# A minibinder on the surface of 7,8-dihydroneopterin aldolase

The surface covered by this binder belongs to 7,8-dihydroneopterin aldolase from Flammeovirgaceae. It spans the side of a helix, nearby loops and the strand leading into the C-terminal tail, mixing exposed hydrophobic groups with charged ones. All structures and outcomes here are model predictions, and experiments might show different effects on binding.

Target sequence: MGKIKLDGIEFFAYHGFYKSERQVGRKFGVDLEVSTDFTKAAEEDSLEETINYEDLYKTIKTEMENPVHLLEFLANNICKKILELFPNVIEVTITLKKYNPPIGGICHSAGVTLSRSREAI

Starting sequence of the 65-residue binder: MEKQVEMLKEAIKNFDLGNEQDVFLVESLFSMILAYVVKNEDKELDKELMALYGEWSKKVDEQEQ

Predicted structure:
Amino acid sequence: MGKIKLDGIEFFAYHGFYKSERQVGRKFGVDLEVSTDFTKAAEEDSLEETINYEDLYKTIKTEMENPVHLLEFLANNICKKILELFPNVIEVTITLKKYNPPIGGICHSAGVTLSRSREAI
Amino acid sequence: MEKQVEMLKEAIKNFDLGNEQDVFLVESLFSMILAYVVKNEDKELDKELMALYGEWSKKVDEQEQ
């Protein structure tokens, strides 16, 4: 099982439940990990040749540019898009973080972690 | 899970952004059903849940105007 990770990606983005959050924007953090079956990687010569870091980043960036209300749905959308666009990925895990969340106290970040796997047909 | 989906539909139908109980209920139901969809890889419920999310998001935007 091969794994590819992008850690510590940051975006200024406009996700949030309230209109004020979506108007003002804030910093978000993204960690992504994808797994591939080594059998599929062997069939396509190498894991590195079949999964490009830049393409993974571009996919995340595109989804982060479309504001959503609920962070866990954004996480789910990114996971689904990764599985759709990268046939060799068998599992994707994302952590999305909202920095300095409005929770009534001092908190560096609040976030969600979500994993999705490729289904058999 | 059918009961939870019906509860979500009703909660969206009567949704009032200014009512904290409405907000809590909808968020909880979306979170619960999404977790079920992810764990069970339920494609049909996934489609339905995304449609309900879109409907609810539109209501939120309308109520913020």

Each trial makes one replacement in the binder and is compared with the current lead, initially the starting design.

## The binder's helices and adjoining loops

The first trial, V38→F in helix 2, is inferior by the score. Valine rests against the target's R116, whereas the phenylalanine variant cannot be placed reliably. The ring may be too bulky for this space.

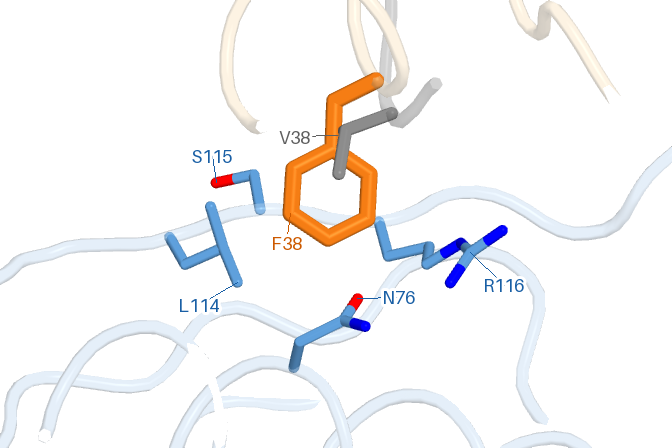
V38→F beside target N76, L114, S115 and R116, with the old side chain gray, the new one orange and target residues blue. These views use one predicted model apiece and draw its polar contacts as dashes; only those that persist from model to model count as bonds in the text.

Y53→N, in helix 3, is also inferior. Tyrosine lies against target L70 and F73 and hydrogen-bonds to the backbone of H69 and L70. Asparagine, which leaves the binding mode uncertain, probably lacks both the reach and the nonpolar surface to do the same.

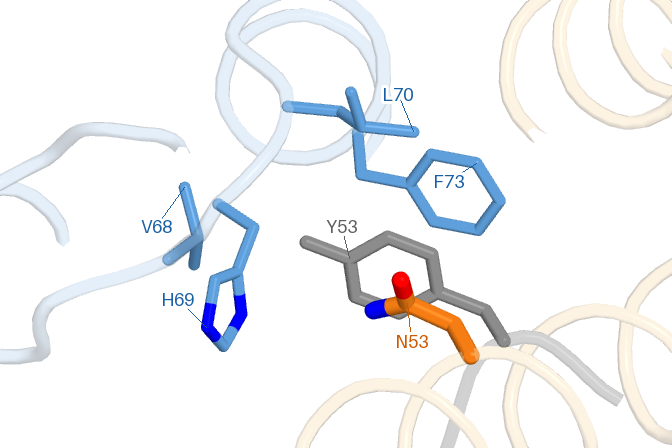
Y53→N with target V68, H69, L70 and F73.

One turn further along, S57→E leaves the score essentially level. Serine hydrogen-bonds to target H69, but the glutamate variant has no dependable placement, so its contacts cannot be read. The lead keeps serine.

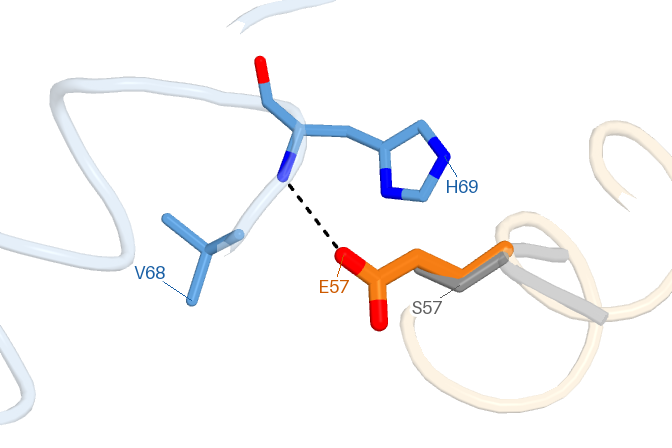
S57→E near target V68 and H69.

The loop replacement N19→S makes no appreciable difference. Neither side chain maintains contact with the target, which fits a neutral exchange between small polar residues.

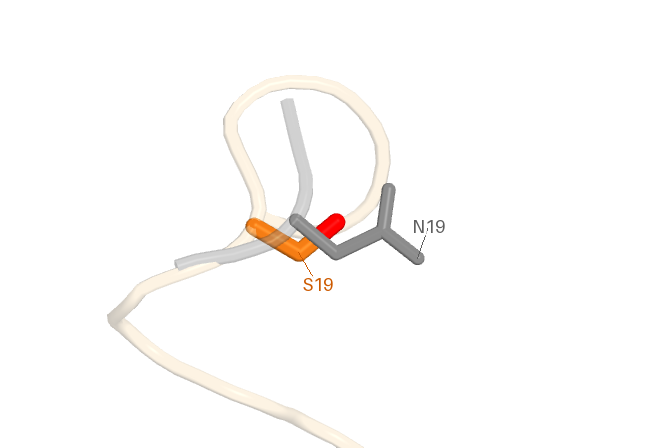
N19→S, with no target residue close enough to draw.

With Y53→T, the design is inferior by the score and its position on the target is unresolved. Threonine retains a hydroxyl, but on so short a side chain it is unlikely to reach the target's H69–L70 backbone or cover F73 as tyrosine does.

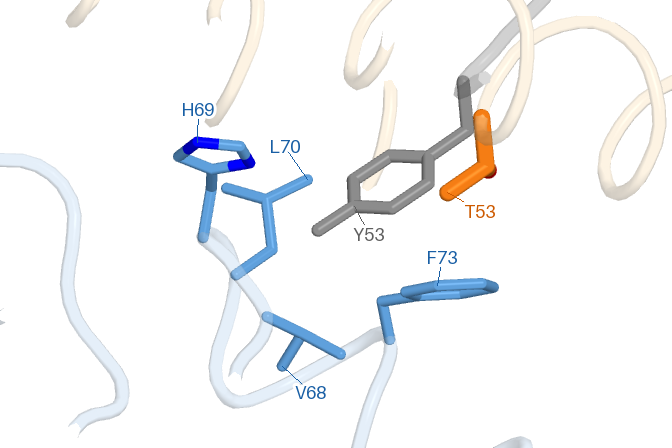
Y53→T alongside target V68, H69, L70 and F73.

K43→A, in helix 3, is on a par with the current lead. Lysine forms a salt bridge with target E119, which alanine only grazes, and the binder's E64 also loses a hydrogen bond to the backbone of target K19. Neither interaction appears essential to predicted binding.

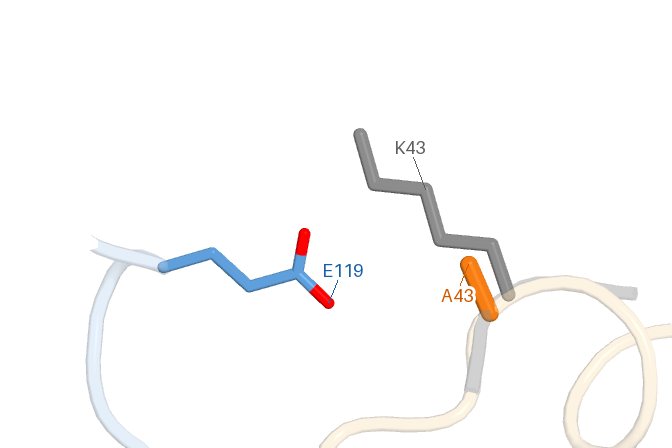
K43→A opposite target E119.

The score is similarly indifferent to L49→Y in helix 3. Leucine leans on target F73. Tyrosine might offer comparable nonpolar surface, although the modelled arrangement is too uncertain to confirm this.

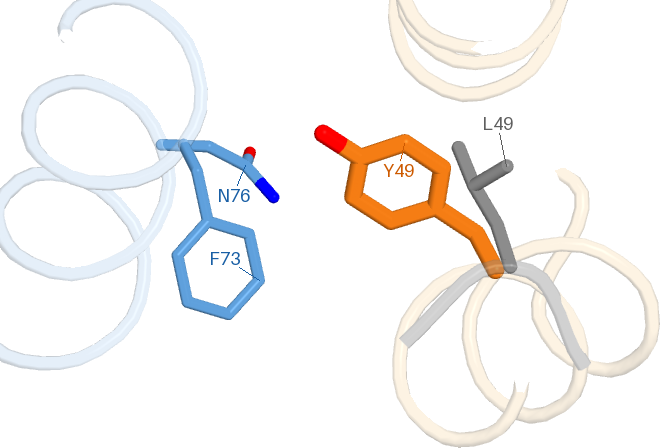
L49→Y near target F73 and N76.

Y53→E proves inferior, with no settled binding mode. Glutamate removes the ring and brings a charge toward target L70 and F73. All three substitutes for Y53 lack its combination of aromatic surface and distant hydroxyl, suggesting that the site favors that pairing.

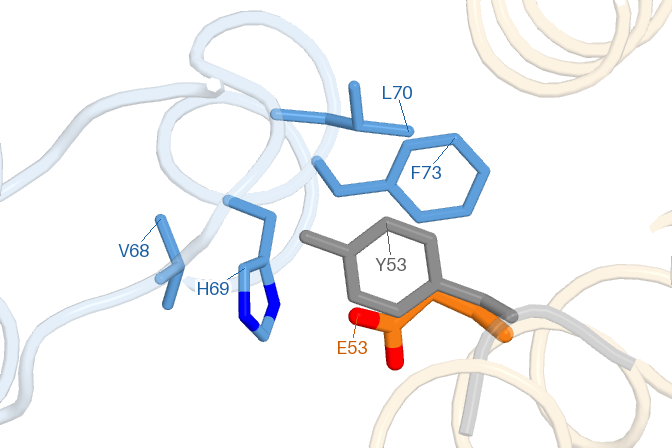
Y53→E facing target V68, H69, L70 and F73.

## Around the target's F73 and C-terminal segment

By the score, L34→E in helix 2 is inferior. Leucine nestles against target E72, F73 and N76, while the variant finds no convincing fit. A carboxylate here would probably be partly buried and repelled by E72.

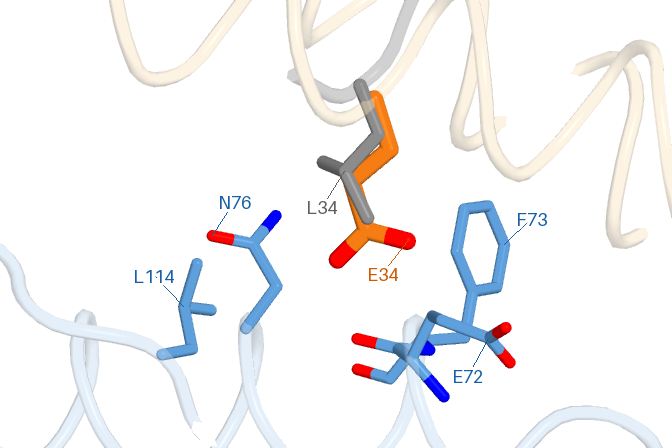
L34→E among target E72, F73, N76 and L114.

F30→I, a turn earlier, likewise gives an inferior design. Phenylalanine spans target L70 and F73, but the model cannot position the isoleucine variant with confidence. Both residues are hydrophobic, so the ring's size or flat shape seems to matter.

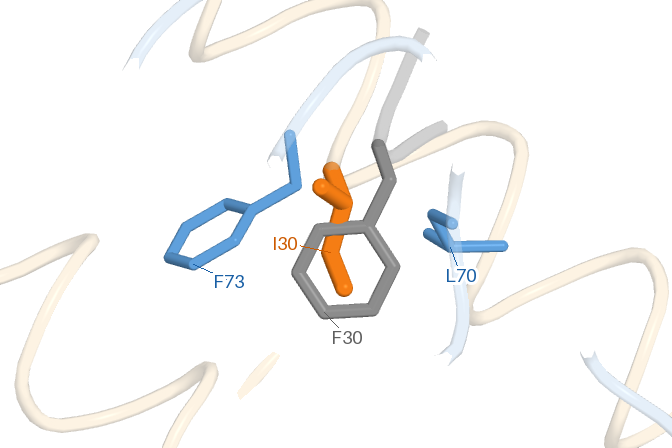
F30→I against target L70 and F73.

The trial of L49→K returns an inferior score and an ill-defined complex. Lysine substitutes a flexible, charged chain for the leucine beside target F73, presumably a poorer partner for an aromatic face.

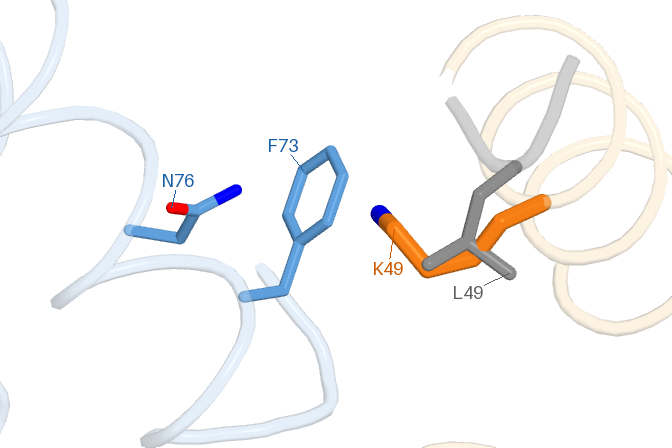
L49→K beside target F73 and N76.

E41→R, in the loop between helices 2 and 3, scores about even with the lead. Glutamate sits against target E119, placing like charges together. Arginine keeps the contact and removes the clash but forms no salt bridge, so relieving the repulsion is apparently not enough.

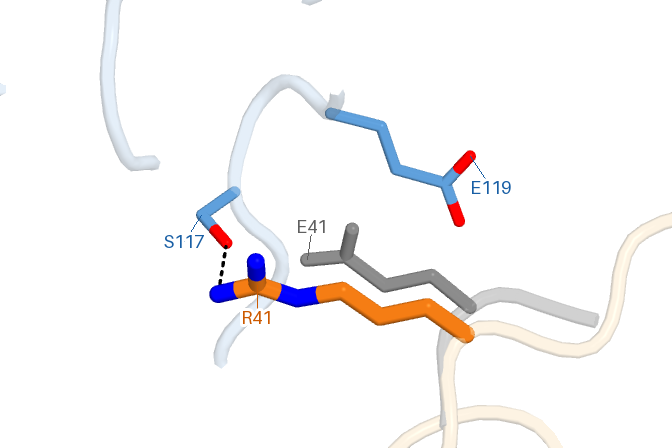
E41→R next to target S117 and E119.

L49→A comes out inferior. A methyl group can hardly replace leucine's contact with target F73, and the binder's placement becomes doubtful. With tyrosine tolerated and lysine disfavored, position 49 appears to need a sizeable, uncharged side chain.

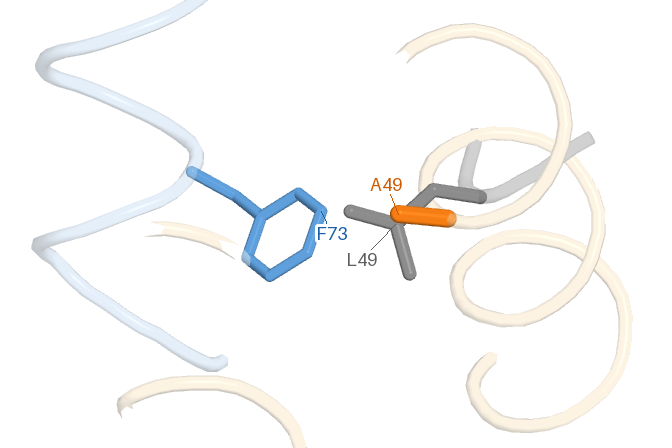
L49→A across from target F73.

V37→N, in helix 2, is inferior by the score. Valine only brushes target R116, and the variant gives no trustworthy complex, so the contacts do not explain the loss. Valine may help support the binder's own fold.

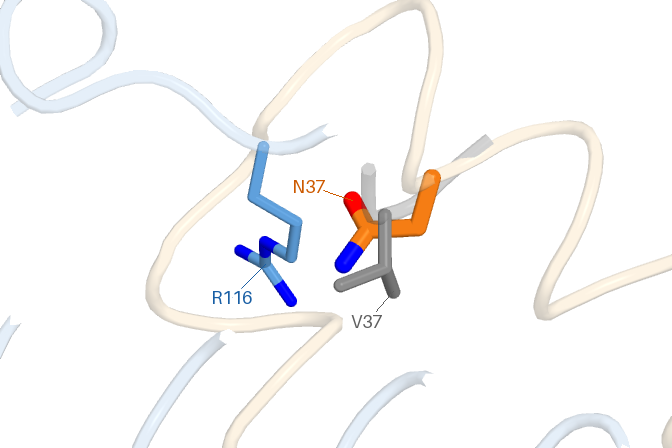
V37→N near target R116.

## Helix 2 and the target's hydrophobic patch

E27→I is superior by the score. Glutamate makes only glancing contact with target F17 and L70, whereas isoleucine settles against both. Exchanging a charge for a branched hydrocarbon plausibly suits these nonpolar neighbors. The binder's E64 loses its hydrogen bond to the backbone of target K19, but the design still becomes the current lead.

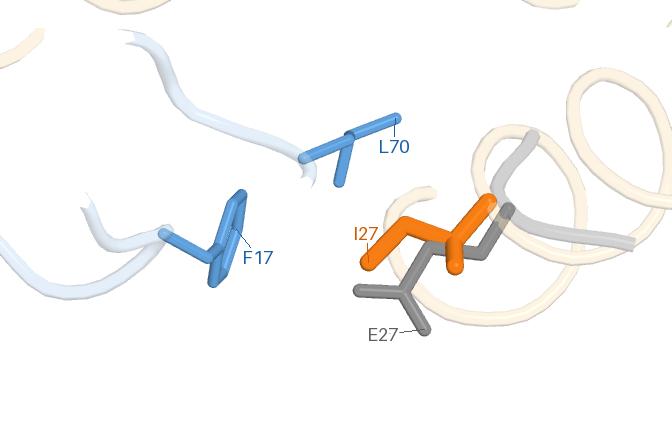
E27→I with target F17 and L70.

Against this lead, L34→F is markedly inferior and yields no credible arrangement. The ring may crowd the space that leucine fills beside target E72, F73 and N76. Taken with the glutamate result, this suggests that the site selects for size as well as hydrophobicity.

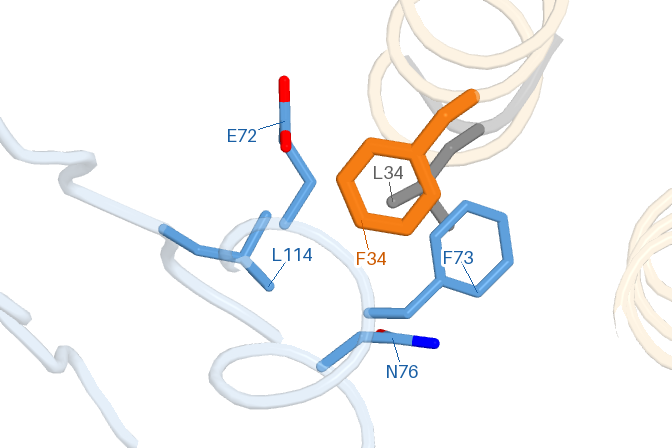
L34→F amid target E72, F73, N76 and L114.

## The connecting loop and helix 3

E41→N gives a superior score. Instead of lying against the like-charged target E119, the residue now hydrogen-bonds to R116 and touches A120. Since arginine also removes the negative charge without benefit, the gain probably comes from the short amide's new contacts. N41 joins I27 in the lead.

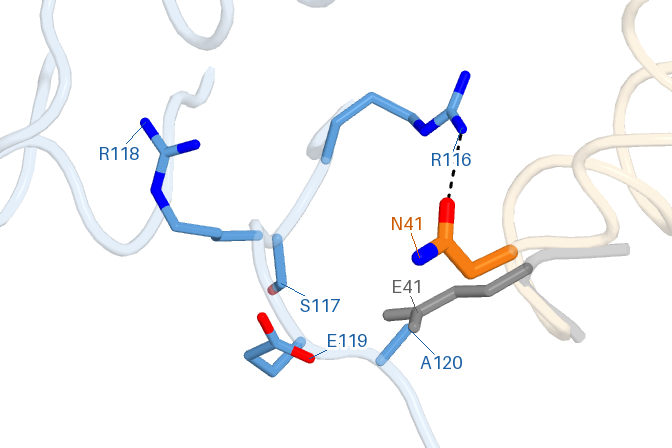
E41→N along target R116, S117, R118, E119 and A120.

N41→Y is inferior by a wide margin. Tyrosine lies against target S117 and E119, giving up the hydrogen bond to R116 and the contact with A120. The binder's K43 gains a salt bridge to target E119, but its I27 loses touch with target F17. That distant change suggests the large ring shifts the whole binder, and asparagine stays.

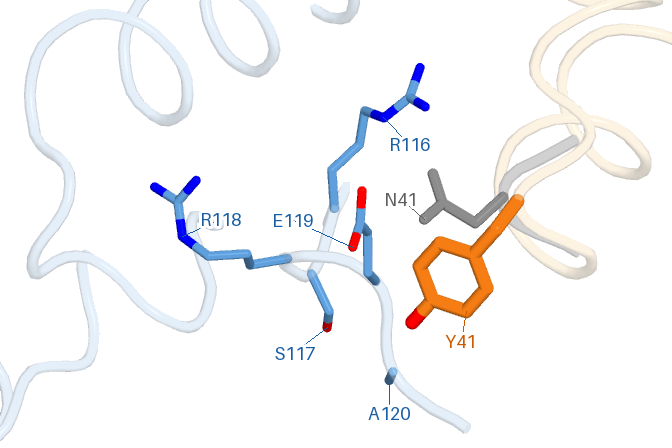
N41→Y along target R116, S117, R118, E119 and A120.

S57→E, now made alongside I27 and N41, is superior by the score and is retained. Serine hydrogen-bonds to target H69, while the longer glutamate bonds to both its side chain and backbone and rests against it. The binder's Y53 also gains contact with target V68. Because the same replacement is neutral in the starting design, its benefit seems to depend on one or both earlier changes.

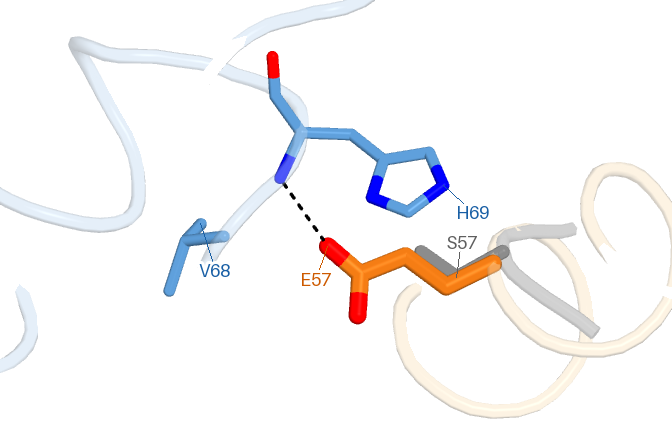
S57→E beside target V68 and H69.

## The assembled interface

The best design overall carries E27→I, E41→N and S57→E. It is far superior to the start by the score, and its interface is predicted with confidence.

Final sequence: MEKQVEMLKEAIKNFDLGNEQDVFLVISLFSMILAYVVKNNDKELDKELMALYGEWEKKVDEQEQ

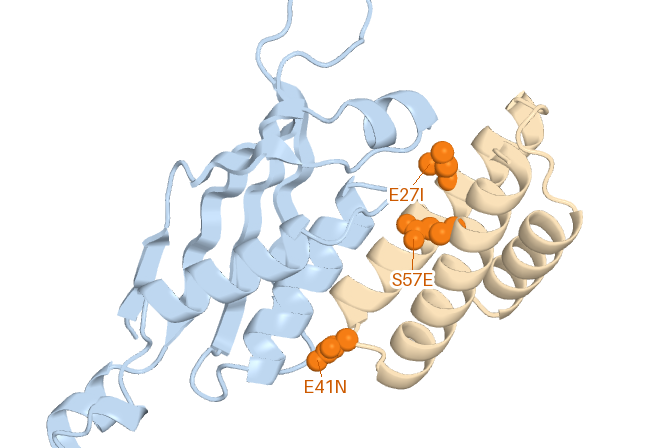
The whole final complex, with the target pale blue, the binder pale orange and side chains that differ from the start as orange spheres.

The predictions favor close nonpolar coverage of the target's F17, L70 and F73. In the binder, this means isoleucine at 27, phenylalanine at 30, leucine at 34 and a large uncharged residue such as leucine at 49. Tyrosine at 53 adds both an aromatic face and hydrogen bonds to the target backbone. The binder's L17, V23, M50 and W56 complete this cover, though none is tested.

At the edges, the model prefers compact valines at 37 and 38, a short amide at 41 to engage target R116 and the R118 backbone, and, with I27 and N41 present, glutamate at 57 to meet target H69. Untested salt bridges link the binder's D46 to target K80 and R116, and its D61 and E64 to target R22. Binder positions 19 and 43 appear more forgiving.

The changes to avoid, by these predictions, are bulky rings at 34, 38 or 41, charges at 34, 49 or 53, asparagine at 37, and smaller side chains at 30, 49 or 53.